The target is a GAF domain-containing protein from Sphingomonas. GAF domains are a widespread family, many of which sense small molecules.

Target sequence: MDFERSLAAVSVNSDVADVLRELCDLTGMGFAAVAGMTEDRWMALQVYDRIEFGLNAGDELDIAATICNEIRETGRPIFIDSVRDAPQWRDHPVPATYGFQSYVSVPLFRMDRSVYGTMFAVDPKPHVIDTPEIRKAIGLQAARLMTCLYPDAI

Starting binder, a 91-residue helical minibinder: SEEERERALLELLMAIMALVIVMFGGEDEEEMKRAYRRAVRIFRDDPMRAVRSLIDSLSPEAREYLREIVEELGKRRPGLAEVYEEVERSR

Structure prediction before any mutation:
């Protein structure tokens, strides 16, 4: 992945901006982003931040210090309504490191099912997001992103 | 054009993948991964058959969700809605 090329294209994409805003609106969460990732790197490509969470487009995180590495490895989304109420997450260091209680992340795939990145949202407060209705709405936003961000892989 | 139609069929394939990822976890995940891999193999020679075979593997509930997603995506990508209708007519 060419991170600088992806950042230049994605950070100005108005369809991506609409998706991130709508993701926050439908979940009630205050921060959403698209990030690109590889085995070794993670970079925020566009963000929507209405709570001063402080992660900006172009920022890199250590992928081993994120939940996103698990998504890259499994190919499965993660939904956390409330970190303190989730046995597998309440003692996990990442939510405490970044200060969130609610989290959703969906892998963004290329045609060959390799992971391009993730669409995710976080909030310092709990939110009810793991319901069939909200999953369906998030699925629509993920579909919008994959179609407008699709790299030419064929 | 044929290139535009093929691109729209590819976009429809990707939209189905997104639907499956978010809506269906657990027991059916591996079956859907296999269905998707088959569709990708078929796509090189017969894009319509690839997309049709993938839609045929979806549950009735998943097909209904797909129709809703296509309606929304078609507002900005009308070629996608057109190929979806063509696939459905061929079923």
């Amino acid at each position: 992945m060419d991170f600088e090329r992806s950042l230049a294209a994605v950070s100005v994409n108005s369809d991506v901006a609409d998706v991130l805003r709508e993701l926050c609106d439908l979940t009630g969460m205050g921060f959403a982003a698209v990030a690109g990732m590889t085995e070794d790197r993670w970079m925020a490509l566009q963000v929507y931040d209405r709570i001063e969470f402080g992660l900006n487009a172009g920022d890199e995180l250590d992928i081993a210090a994120t939940i996103c590495n698990e998504i890259r490895e499994t190919g499965r989304p993660i939904f956390i309504d409330s970190v303190r109420d989730a046995p597998q997450w309440r003692d996990h260091p990442v939510p405490a490191t970044y200060g969130f209680q609610s989290y959703v992340s969906v892998p963004l795939f290329r045609m060959d099912r390799s992971v391009y990145g993730t669409m995710f949202a976080v909030d310092p407060k709990p939110h009810v997001i793991d319901t069939p209705e909200i999953r369906k709405a998030i699925g629509l936003q993920a579909a919008r992103l994959m179609t407008c961000l699709y790299p030419d892989a064929i | 054009s044929e290139e535009e139609r093929e691109r729209a069929l590819l976009e429809l394939l990707m939209a189905i993948m997104a639907l499956v990822i978010v809506m269906f976890g657990g027991e059916d995940e591996e079956e859907m991964k296999r269905a998707y891999r088959r569709a990708v193999r078929i796509f090189r020679d017969d894009p319509m058959r690839a997309v049709r075979s993938l839609i045929d593997s979806l549950s009735p509930e998943a097909r209904e969700y797909l129709r809703e997603i296509v309606e929304e995506l078609g507002k900005r990508r009308p070629g996608l809605a057109e190929v979806y209708e063509e696939v459905e007519r061929s079923r």

The site combines a greasy surface with a charged rim. On the target, Phe109, Met111, Leu140, Ala142, Ala143, Met146 and Tyr150 offer nonpolar or aromatic contacts. Around them stand the basic residues Arg76, Arg113, Arg135, Lys136 and Arg144, with acidic Asp15 and Asp18 to one side. The starting binder covers this surface with helices 1, 2 and 4. Its helix 1 lies over much of the greasy part, while helices 2 and 4 bring acidic side chains to Arg76 and Lys136.

Every structure and every outcome below is computed: a model's estimate of the interface, with no experiment behind it. In each round, the swaps are made in the binder, on the best design so far.

## Round 1: Glu68→Leu/Arg77→Gly

Glu68, in helix 4, forms a salt bridge with the target's Lys136. Arg77, in the loop just after, only grazes Thr147 and Cys148. The Glu68→Leu/Arg77→Gly variant is scored against the best design so far, and its predicted binding is judged far worse. The starting design stays in place. Neither new residue holds a steady target contact. Losing the negative charge opposite Lys136 is a likely contributor, though the swaps were not separated.

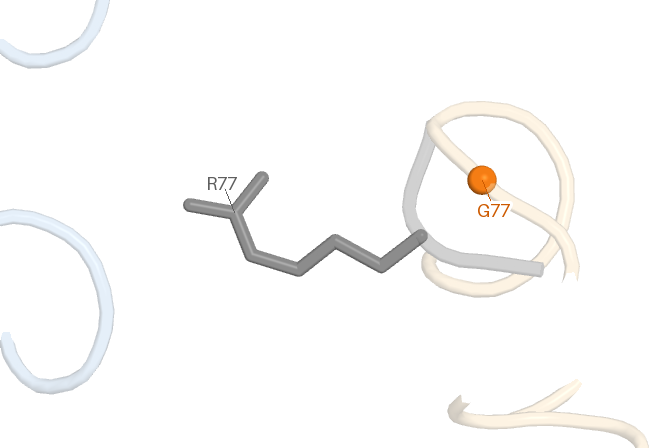
Close-up of the binder's Arg77→Gly, the old binder laid onto the new pose, with old side chains gray, new ones orange and target residues blue, though none is close enough to be drawn here. Only one of the repeated predictions is pictured each time, with dashes for its possible hydrogen bonds; the text follows the consensus of the predictions, so the two can differ.

## Round 2: Leu10→Lys/Glu72→Arg

Leu10, in helix 1, rests against the target's Met111 and Tyr150; Glu72, in helix 4, lies against Leu140. Carrying Leu10→Lys/Glu72→Arg, the binder is probably weaker than the best design so far, which is kept. Lys10 holds Tyr150 but loses Met111. Arg72 gains a salt bridge with the target's Glu22, yet also sits near Arg144. Placing positive charge beside a greasy patch and another arginine may explain the decline.

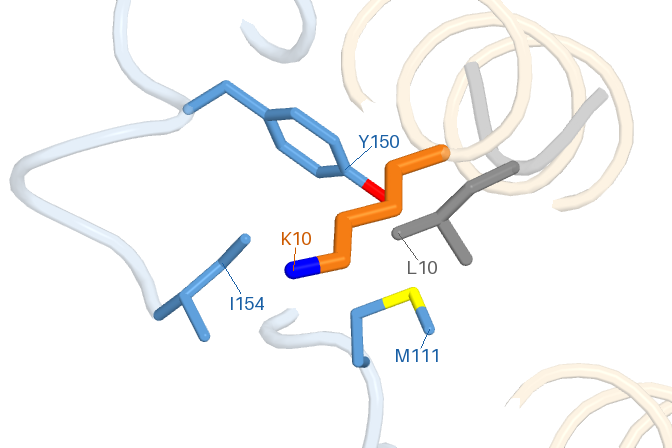
Close-up of the binder's Leu10→Lys beside the target's Met111, Tyr150 and Ile154.

## Round 3: Arg7→Asn/Ile21→Phe

Arg7 has no steady contact, while Ile21, further along helix 1, is in contact with the target's Pro107 and Phe109. When Arg7→Asn/Ile21→Phe is introduced into the best design so far, predicted binding declines, and the swaps are dropped. Phe21 keeps Phe109 but loses Pro107, and Asn7 just reaches Tyr150. Elsewhere, the binder's Arg76 loses its salt bridge with Asp15. The larger ring may fit poorly here.

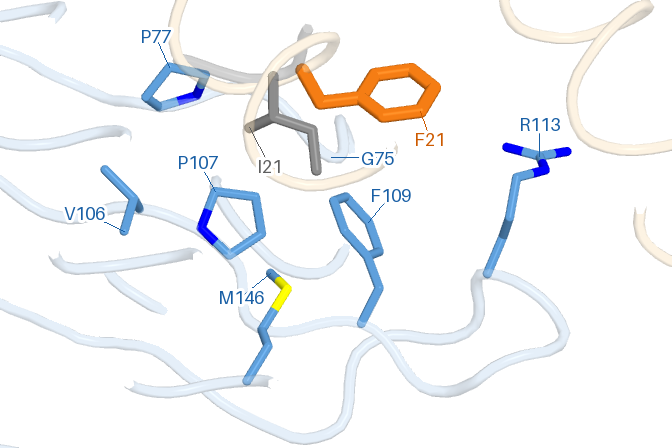
Close-up of the binder's Ile21→Phe near the target's Pro107 and Phe109.

## Round 4: Arg7→Ile/Phe43→Tyr

Neither Arg7, in helix 1, nor Phe43, in helix 2, makes a steady target contact. The Arg7→Ile/Phe43→Tyr variant is scored against the best design so far, and its predicted binding is judged worse, so nothing is carried forward. Ile7 still touches nothing steadily, while Tyr43 gains contact with the target's Met111. The contacts do not explain the result.

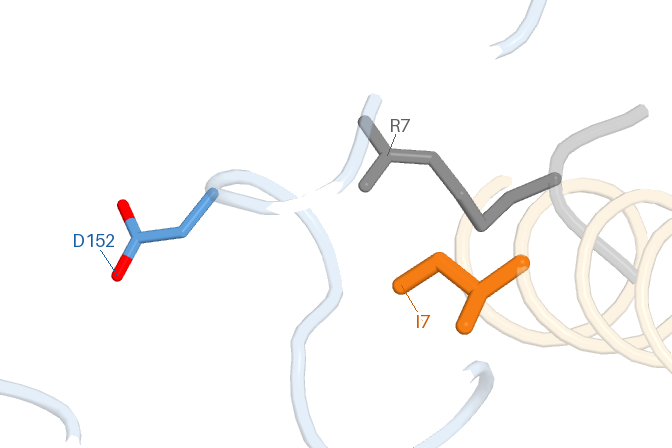
Close-up of the binder's Arg7→Ile, with the target's Asp152 nearby.

## Round 5: Met14→Leu/Tyr65→His

Met14 sits in helix 1 against the target's Tyr150, and Tyr65 in helix 4 against Lys136. Carrying Met14→Leu/Tyr65→His, the binder is probably no different in strength from the best design so far, which remains the reference. Leu14 keeps Tyr150 and adds Met146; His65 still touches Lys136. One nonpolar side chain replaces another at position 14, which fits a neutral result.

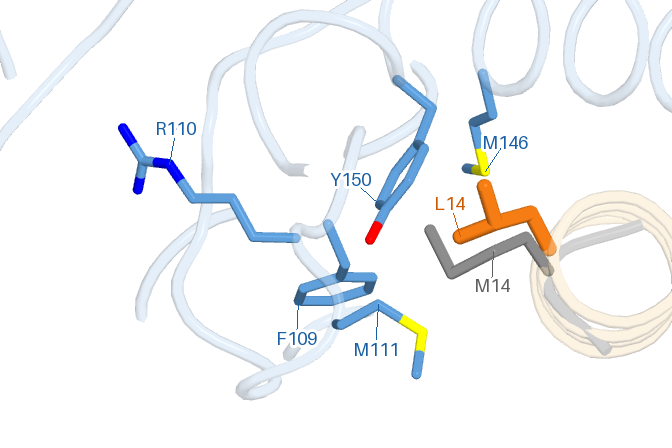
Close-up of the binder's Met14→Leu among the target's Met111, Met146 and Tyr150.

## Round 6: Gly26→Asp/Tyr65→Asp

Gly26, in helix 2, has no steady target contact; Tyr65 again faces Lys136. When Gly26→Asp/Tyr65→Asp is introduced into the best design so far, predicted binding improves, and both swaps are carried forward. Asp65 keeps its contact with Lys136 and adds a salt bridge, a natural match of opposite charges. Asp26 makes no steady contact, but its share in the gain cannot be excluded.

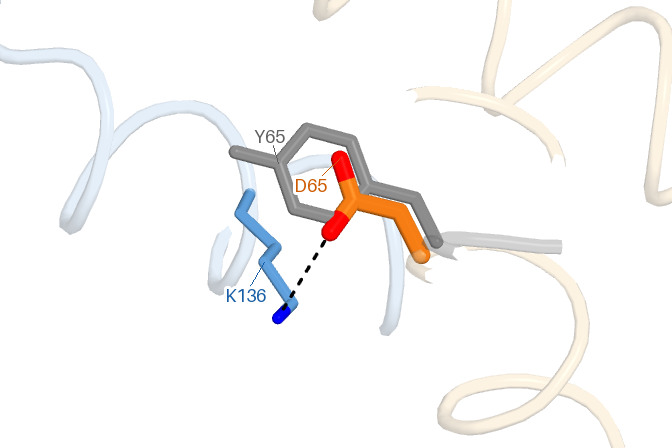
Close-up of the binder's Tyr65→Asp facing the target's Lys136.

## Round 7: Ala18→Val/Val22→Tyr

Both residues lie in helix 1. Ala18 nestles against the target's Ala142 and Ala143; Val22 touches Val106, Arg135, Ile138 and Gly139, and its backbone hydrogen-bonds to Arg135. The Ala18→Val/Val22→Tyr variant is scored against the best design so far, and its predicted binding is judged far worse. It is set aside. The whole pose shifts: Val18 now meets Gly139 and Met146, Tyr22 meets Phe109 and Arg113, and Ile21 loses its contacts. The added bulk probably cannot be accommodated in the original pose.

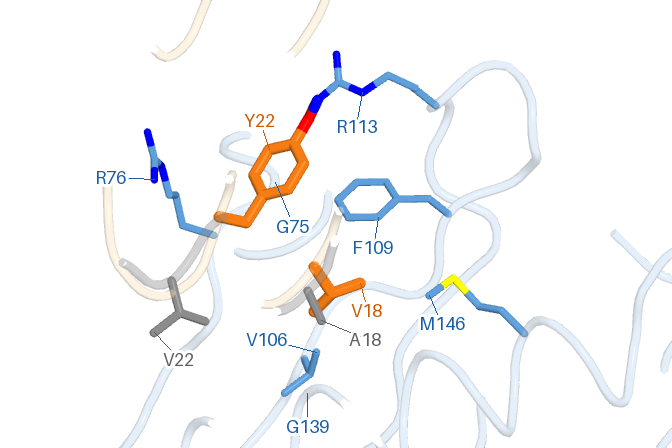
Close-up of the binder's Val22→Tyr and Ala18→Val, the old binder laid onto the new pose, near the target's Phe109, Arg113 and Gly139.

## Round 8: Glu29→Gln/Val40→Tyr

Both residues are in helix 2. Glu29 forms a salt bridge with the target's Arg76, and Val40 touches Met111. Carrying Glu29→Gln/Val40→Tyr, the binder is probably stronger than the best design so far, and it takes that place. Gln29 gives up the salt bridge and only brushes Arg76, whereas Tyr40 keeps Met111 and reaches Asp112. The larger aromatic surface at position 40 is a plausible source of the gain, though the pair was tested together.

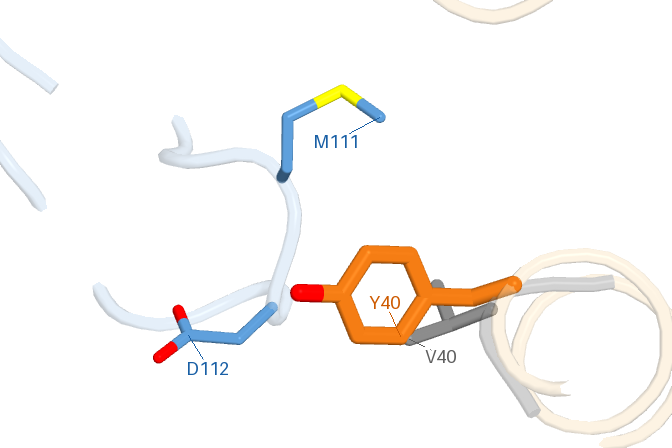
Close-up of the binder's Val40→Tyr against the target's Met111 and Asp112.

## Round 9: Tyr40→Gln/Glu68→Phe

The new Tyr40 covers the target's Met111 and Asp112; Glu68 still pairs with Lys136. When Tyr40→Gln/Glu68→Phe is introduced into the best design so far, predicted binding declines, and neither swap is kept. The Gln40 side chain hydrogen-bonds to the backbone of Met111, and Phe68 touches Lys136 without a salt bridge. Binder residue Tyr36 also loses its hydrogen bond to Met111's backbone. Less aromatic cover and a lost charge pair may both matter.

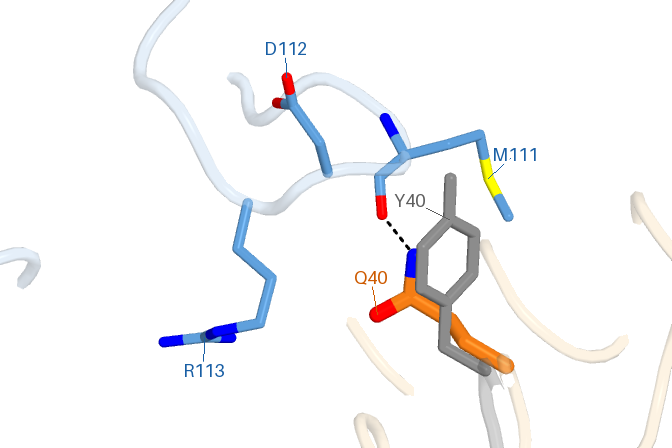
Close-up of the binder's Tyr40→Gln near the target's Met111, Asp112 and Arg113.

## Round 10: Met14→Leu/Ile69→Trp

Met14 now touches the target's Met111, Met146 and Tyr150, while Ile69, in helix 4, touches Leu140. The Met14→Leu/Ile69→Trp variant is scored against the best design so far, and its predicted binding is judged equivalent, so the reference does not change. Leu14 retains only Met146. Trp69 spreads over Lys136, Gly139, Leu140 and Ala143, but contacts made by Ala18, Val22 and Met23 are lost, perhaps cancelling the benefit.

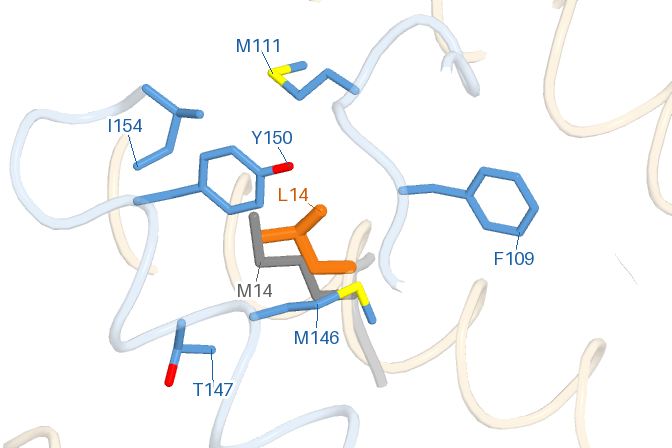
Close-up of the binder's Met14→Leu near the target's Met111, Met146 and Tyr150.

## Round 11: Ile21→Ala/Asp65→Phe

Ile21 presses on the target's Pro77, Pro107 and Phe109; Asp65 holds its salt bridge with Lys136. Carrying Ile21→Ala/Asp65→Phe, the binder is probably stronger than the best design so far, and it becomes the new reference. Ala21 only skims its old neighbors, and Phe65 touches Lys136 without the charge pair. An aromatic ring can sit favorably against a lysine, which may offset the lost charge, but the contacts do not show which swap helps.

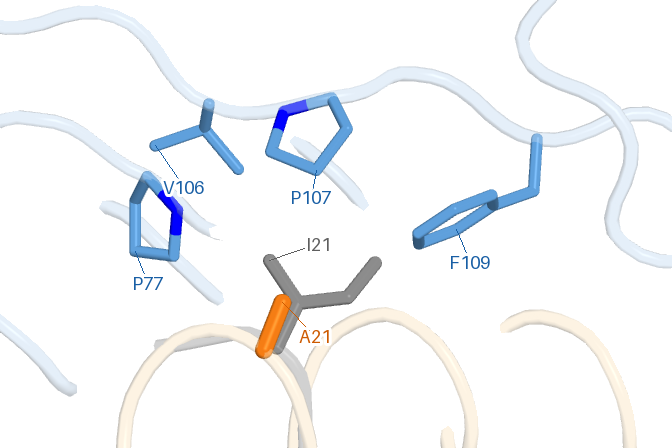
Close-up of the binder's Ile21→Ala near the target's Pro77, Pro107 and Phe109.

## Round 12: Leu10→Ala/Met14→Leu

Leu10 touches the target's Met111 and Tyr150; Met14 touches both of these, plus Met146 and Thr147. When Leu10→Ala/Met14→Leu is introduced into the best design so far, predicted binding improves, and both swaps are carried forward. Ala10 keeps its two contacts, and Leu14 loses only Thr147. Elsewhere, Phe43 gains Met111 and the binder's Arg76 gains a salt bridge with Asp18. Smaller nonpolar side chains may suit this crowded patch.

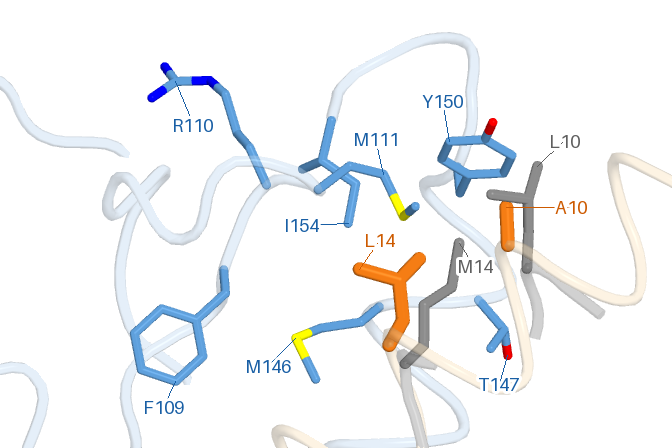
Close-up of the binder's Met14→Leu and Leu10→Ala near the target's Met111, Met146 and Tyr150.

## Round 13: Val22→Trp/Gln29→Trp

Val22 touches the target's Arg135 and Gly139, with its backbone hydrogen-bonded to Arg135. Gln29 barely meets Gly75, Arg76 and Pro77. The Val22→Trp/Gln29→Trp variant is scored against the best design so far, and its predicted binding is judged worse; the swaps go no further. Trp22 keeps the backbone bond and reaches Pro77 and Val106, while Trp29 covers Arg76 and Phe109. More contact does not mean a better prediction here, possibly because two large rings strain the fit.

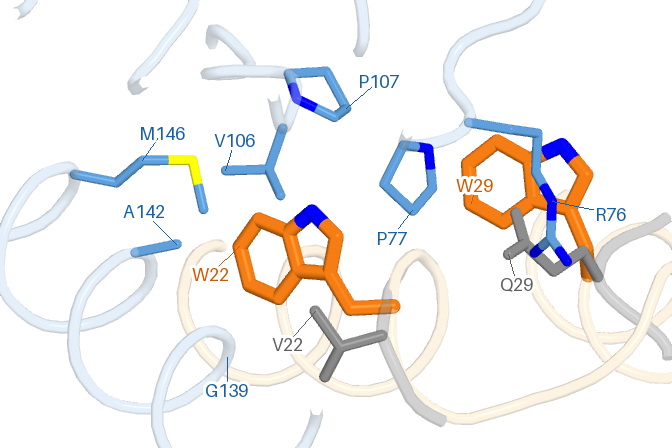
Close-up of the binder's Val22→Trp and Gln29→Trp near the target's Arg76, Pro77 and Gly139.

## Round 14: Met17→Gly/Tyr36→Ser

Met17, in helix 1, touches the target's Phe109 and Arg113. Tyr36, in helix 2, touches Met111 and Arg113, and its side chain hydrogen-bonds to Met111's backbone. Carrying Met17→Gly/Tyr36→Ser, the binder is probably weaker than the best design so far, which stands. Gly17 scarcely meets Arg113, and Ser36 keeps only Arg113. The loss of nonpolar and aromatic surface is a likely reason.

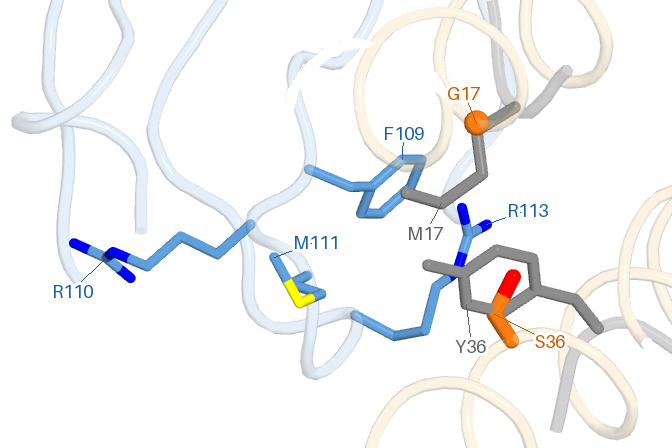
Close-up of the binder's Tyr36→Ser and Met17→Gly near the target's Phe109, Met111 and Arg113.

## Round 15: Phe24→Pro/Arg77→Leu

Both residues lie in loops without steady target contacts. When Phe24→Pro/Arg77→Leu is introduced into the best design so far, predicted binding holds steady, and the reference is retained. Pro24 now touches the target's Arg135 and Leu77 touches Thr147. These additions at the edge appear to bring little.

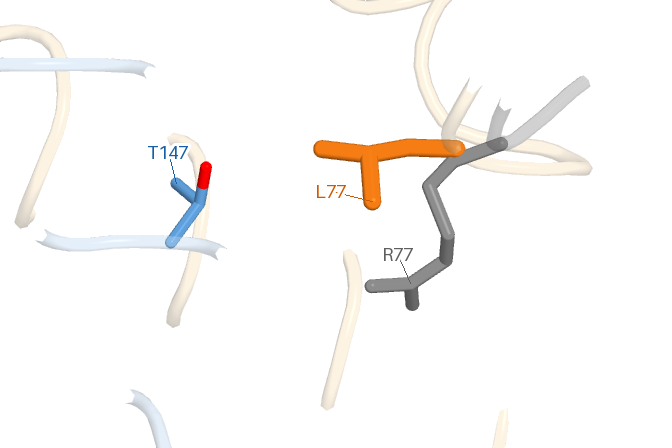
Close-up of the binder's Arg77→Leu beside the target's Thr147.

## Round 16: Lys33→Ala/Tyr36→Ser

Both residues are in helix 2. Lys33's side chain hydrogen-bonds to the backbone of the target's Thr74, but its charge lies close to that of Arg113. Tyr36 has the contacts described in round 14. The Lys33→Ala/Tyr36→Ser variant is scored against the best design so far, and its predicted binding is judged equivalent, so the design is left as it was. Ala33 only grazes Arg113, and Ser36 keeps only Arg113. Relief from the like charges may balance the lost hydrogen bonds.

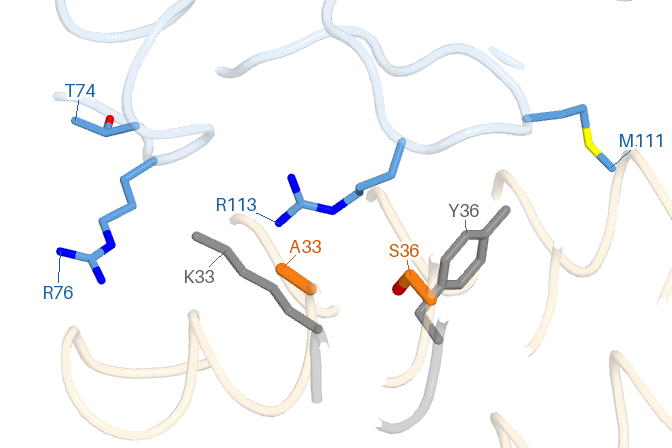
Close-up of the binder's Lys33→Ala and Tyr36→Ser near the target's Thr74, Met111 and Arg113.

## Round 17: Val20→Ser/Arg77→Leu

Neither Val20, in helix 1, nor Arg77 has a steady target contact. Carrying Val20→Ser/Arg77→Leu, the binder is probably no different in strength from the best design so far, and the swaps are not adopted. Ser20 remains without contact, while Leu77 again meets the target's Thr147. Arg7 loses its contact with Tyr150. Changes this far from the main contacts would be expected to matter little.

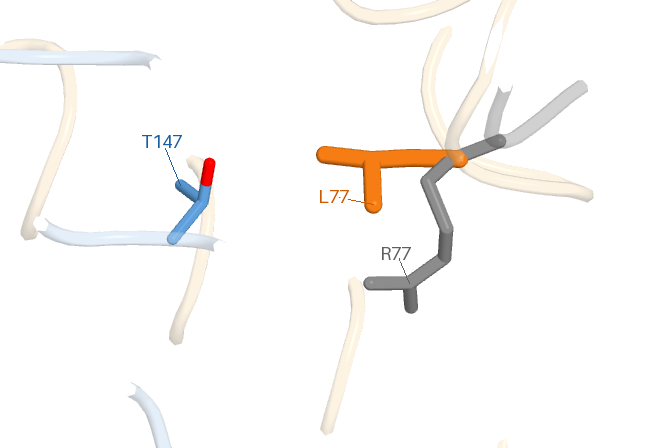
Close-up of the binder's Arg77→Leu next to the target's Thr147.

## Round 18: Val22→Thr/Gln29→His

Val22 and Gln29 have the same contacts as in round 13. When Val22→Thr/Gln29→His is introduced into the best design so far, predicted binding holds steady, and the reference stays. Thr22 keeps the backbone hydrogen bond to the target's Arg135 and touches Val106, Ile138 and Gly139. His29 meets Arg76 and hydrogen-bonds to Arg113, but the binder's Arg76 loses its salt bridge with Asp18. Thr is close to Val in size, which fits the neutral outcome.

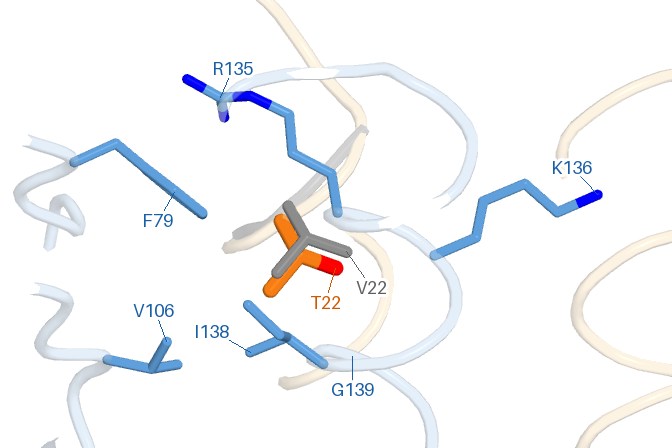
Close-up of the binder's Val22→Thr near the target's Val106, Arg135 and Gly139.

## The final design and what this target wants

The best design overall is the one reached in round 12, predicted to bind far better than the starting binder.

Final binder sequence: SEEERERALAELLLAIMALVAVMFGDEDQEEMKRAYRRAYRIFRDDPMRAVRSLIDSLSPEAREFLREIVEELGKRRPGLAEVYEEVERSR

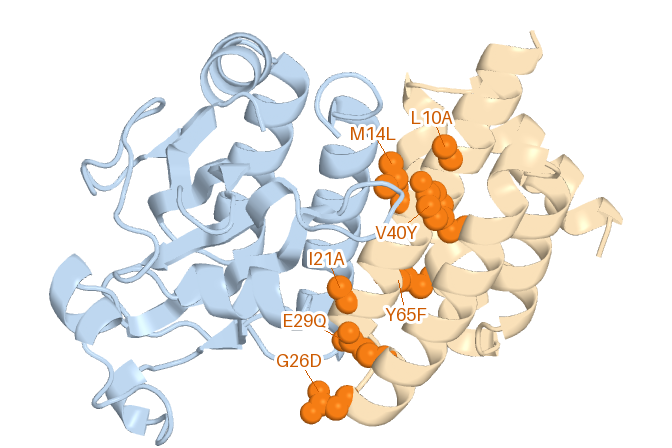
The whole final complex, with the target pale blue, the binder pale orange and the side chains that differ from the start shown as orange spheres.

The predictions favor a compact, nonpolar helix 1 against this target. Ala10, Leu14 and Ala18 lie along Met111, Ala142, Ala143, Met146 and Tyr150. Lysine at 10 and valine at 18 both appeared in weaker variants, as predicted, though each had a partner swap. Position 14 accepts Met or Leu. Position 21 seems to prefer a small side chain: Ala came with a predicted gain, Phe with a loss. Position 22 tolerates Val or Thr, while both variants with a large aromatic there fared worse. Met17 is probably worth keeping for Phe109, since Tyr36→Ser was neutral without Met17→Gly but not with it.

In helix 2, an aromatic at 40 is favored over Met111 and Asp112: Tyr arrived with a predicted gain, and its replacement by Gln with a loss. Position 29 tolerates Gln or His, but Trp came with a decline.

In helix 4, position 65 faces Lys136. Asp and then Phe each accompanied a predicted gain, so either charge or an aromatic ring may serve. Glu68 is best left alone, as both variants that replaced it were predicted to be weaker. Ile69 should stay nonpolar and can be Ile or Trp, while the binder's Arg76 suits acidic Asp15 and Asp18.

What to avoid is extra positive charge near Arg144, bulk where helix 1 sits close, and the assumption that more contacts bring a better prediction. Most swaps were tested in pairs, so these preferences remain provisional.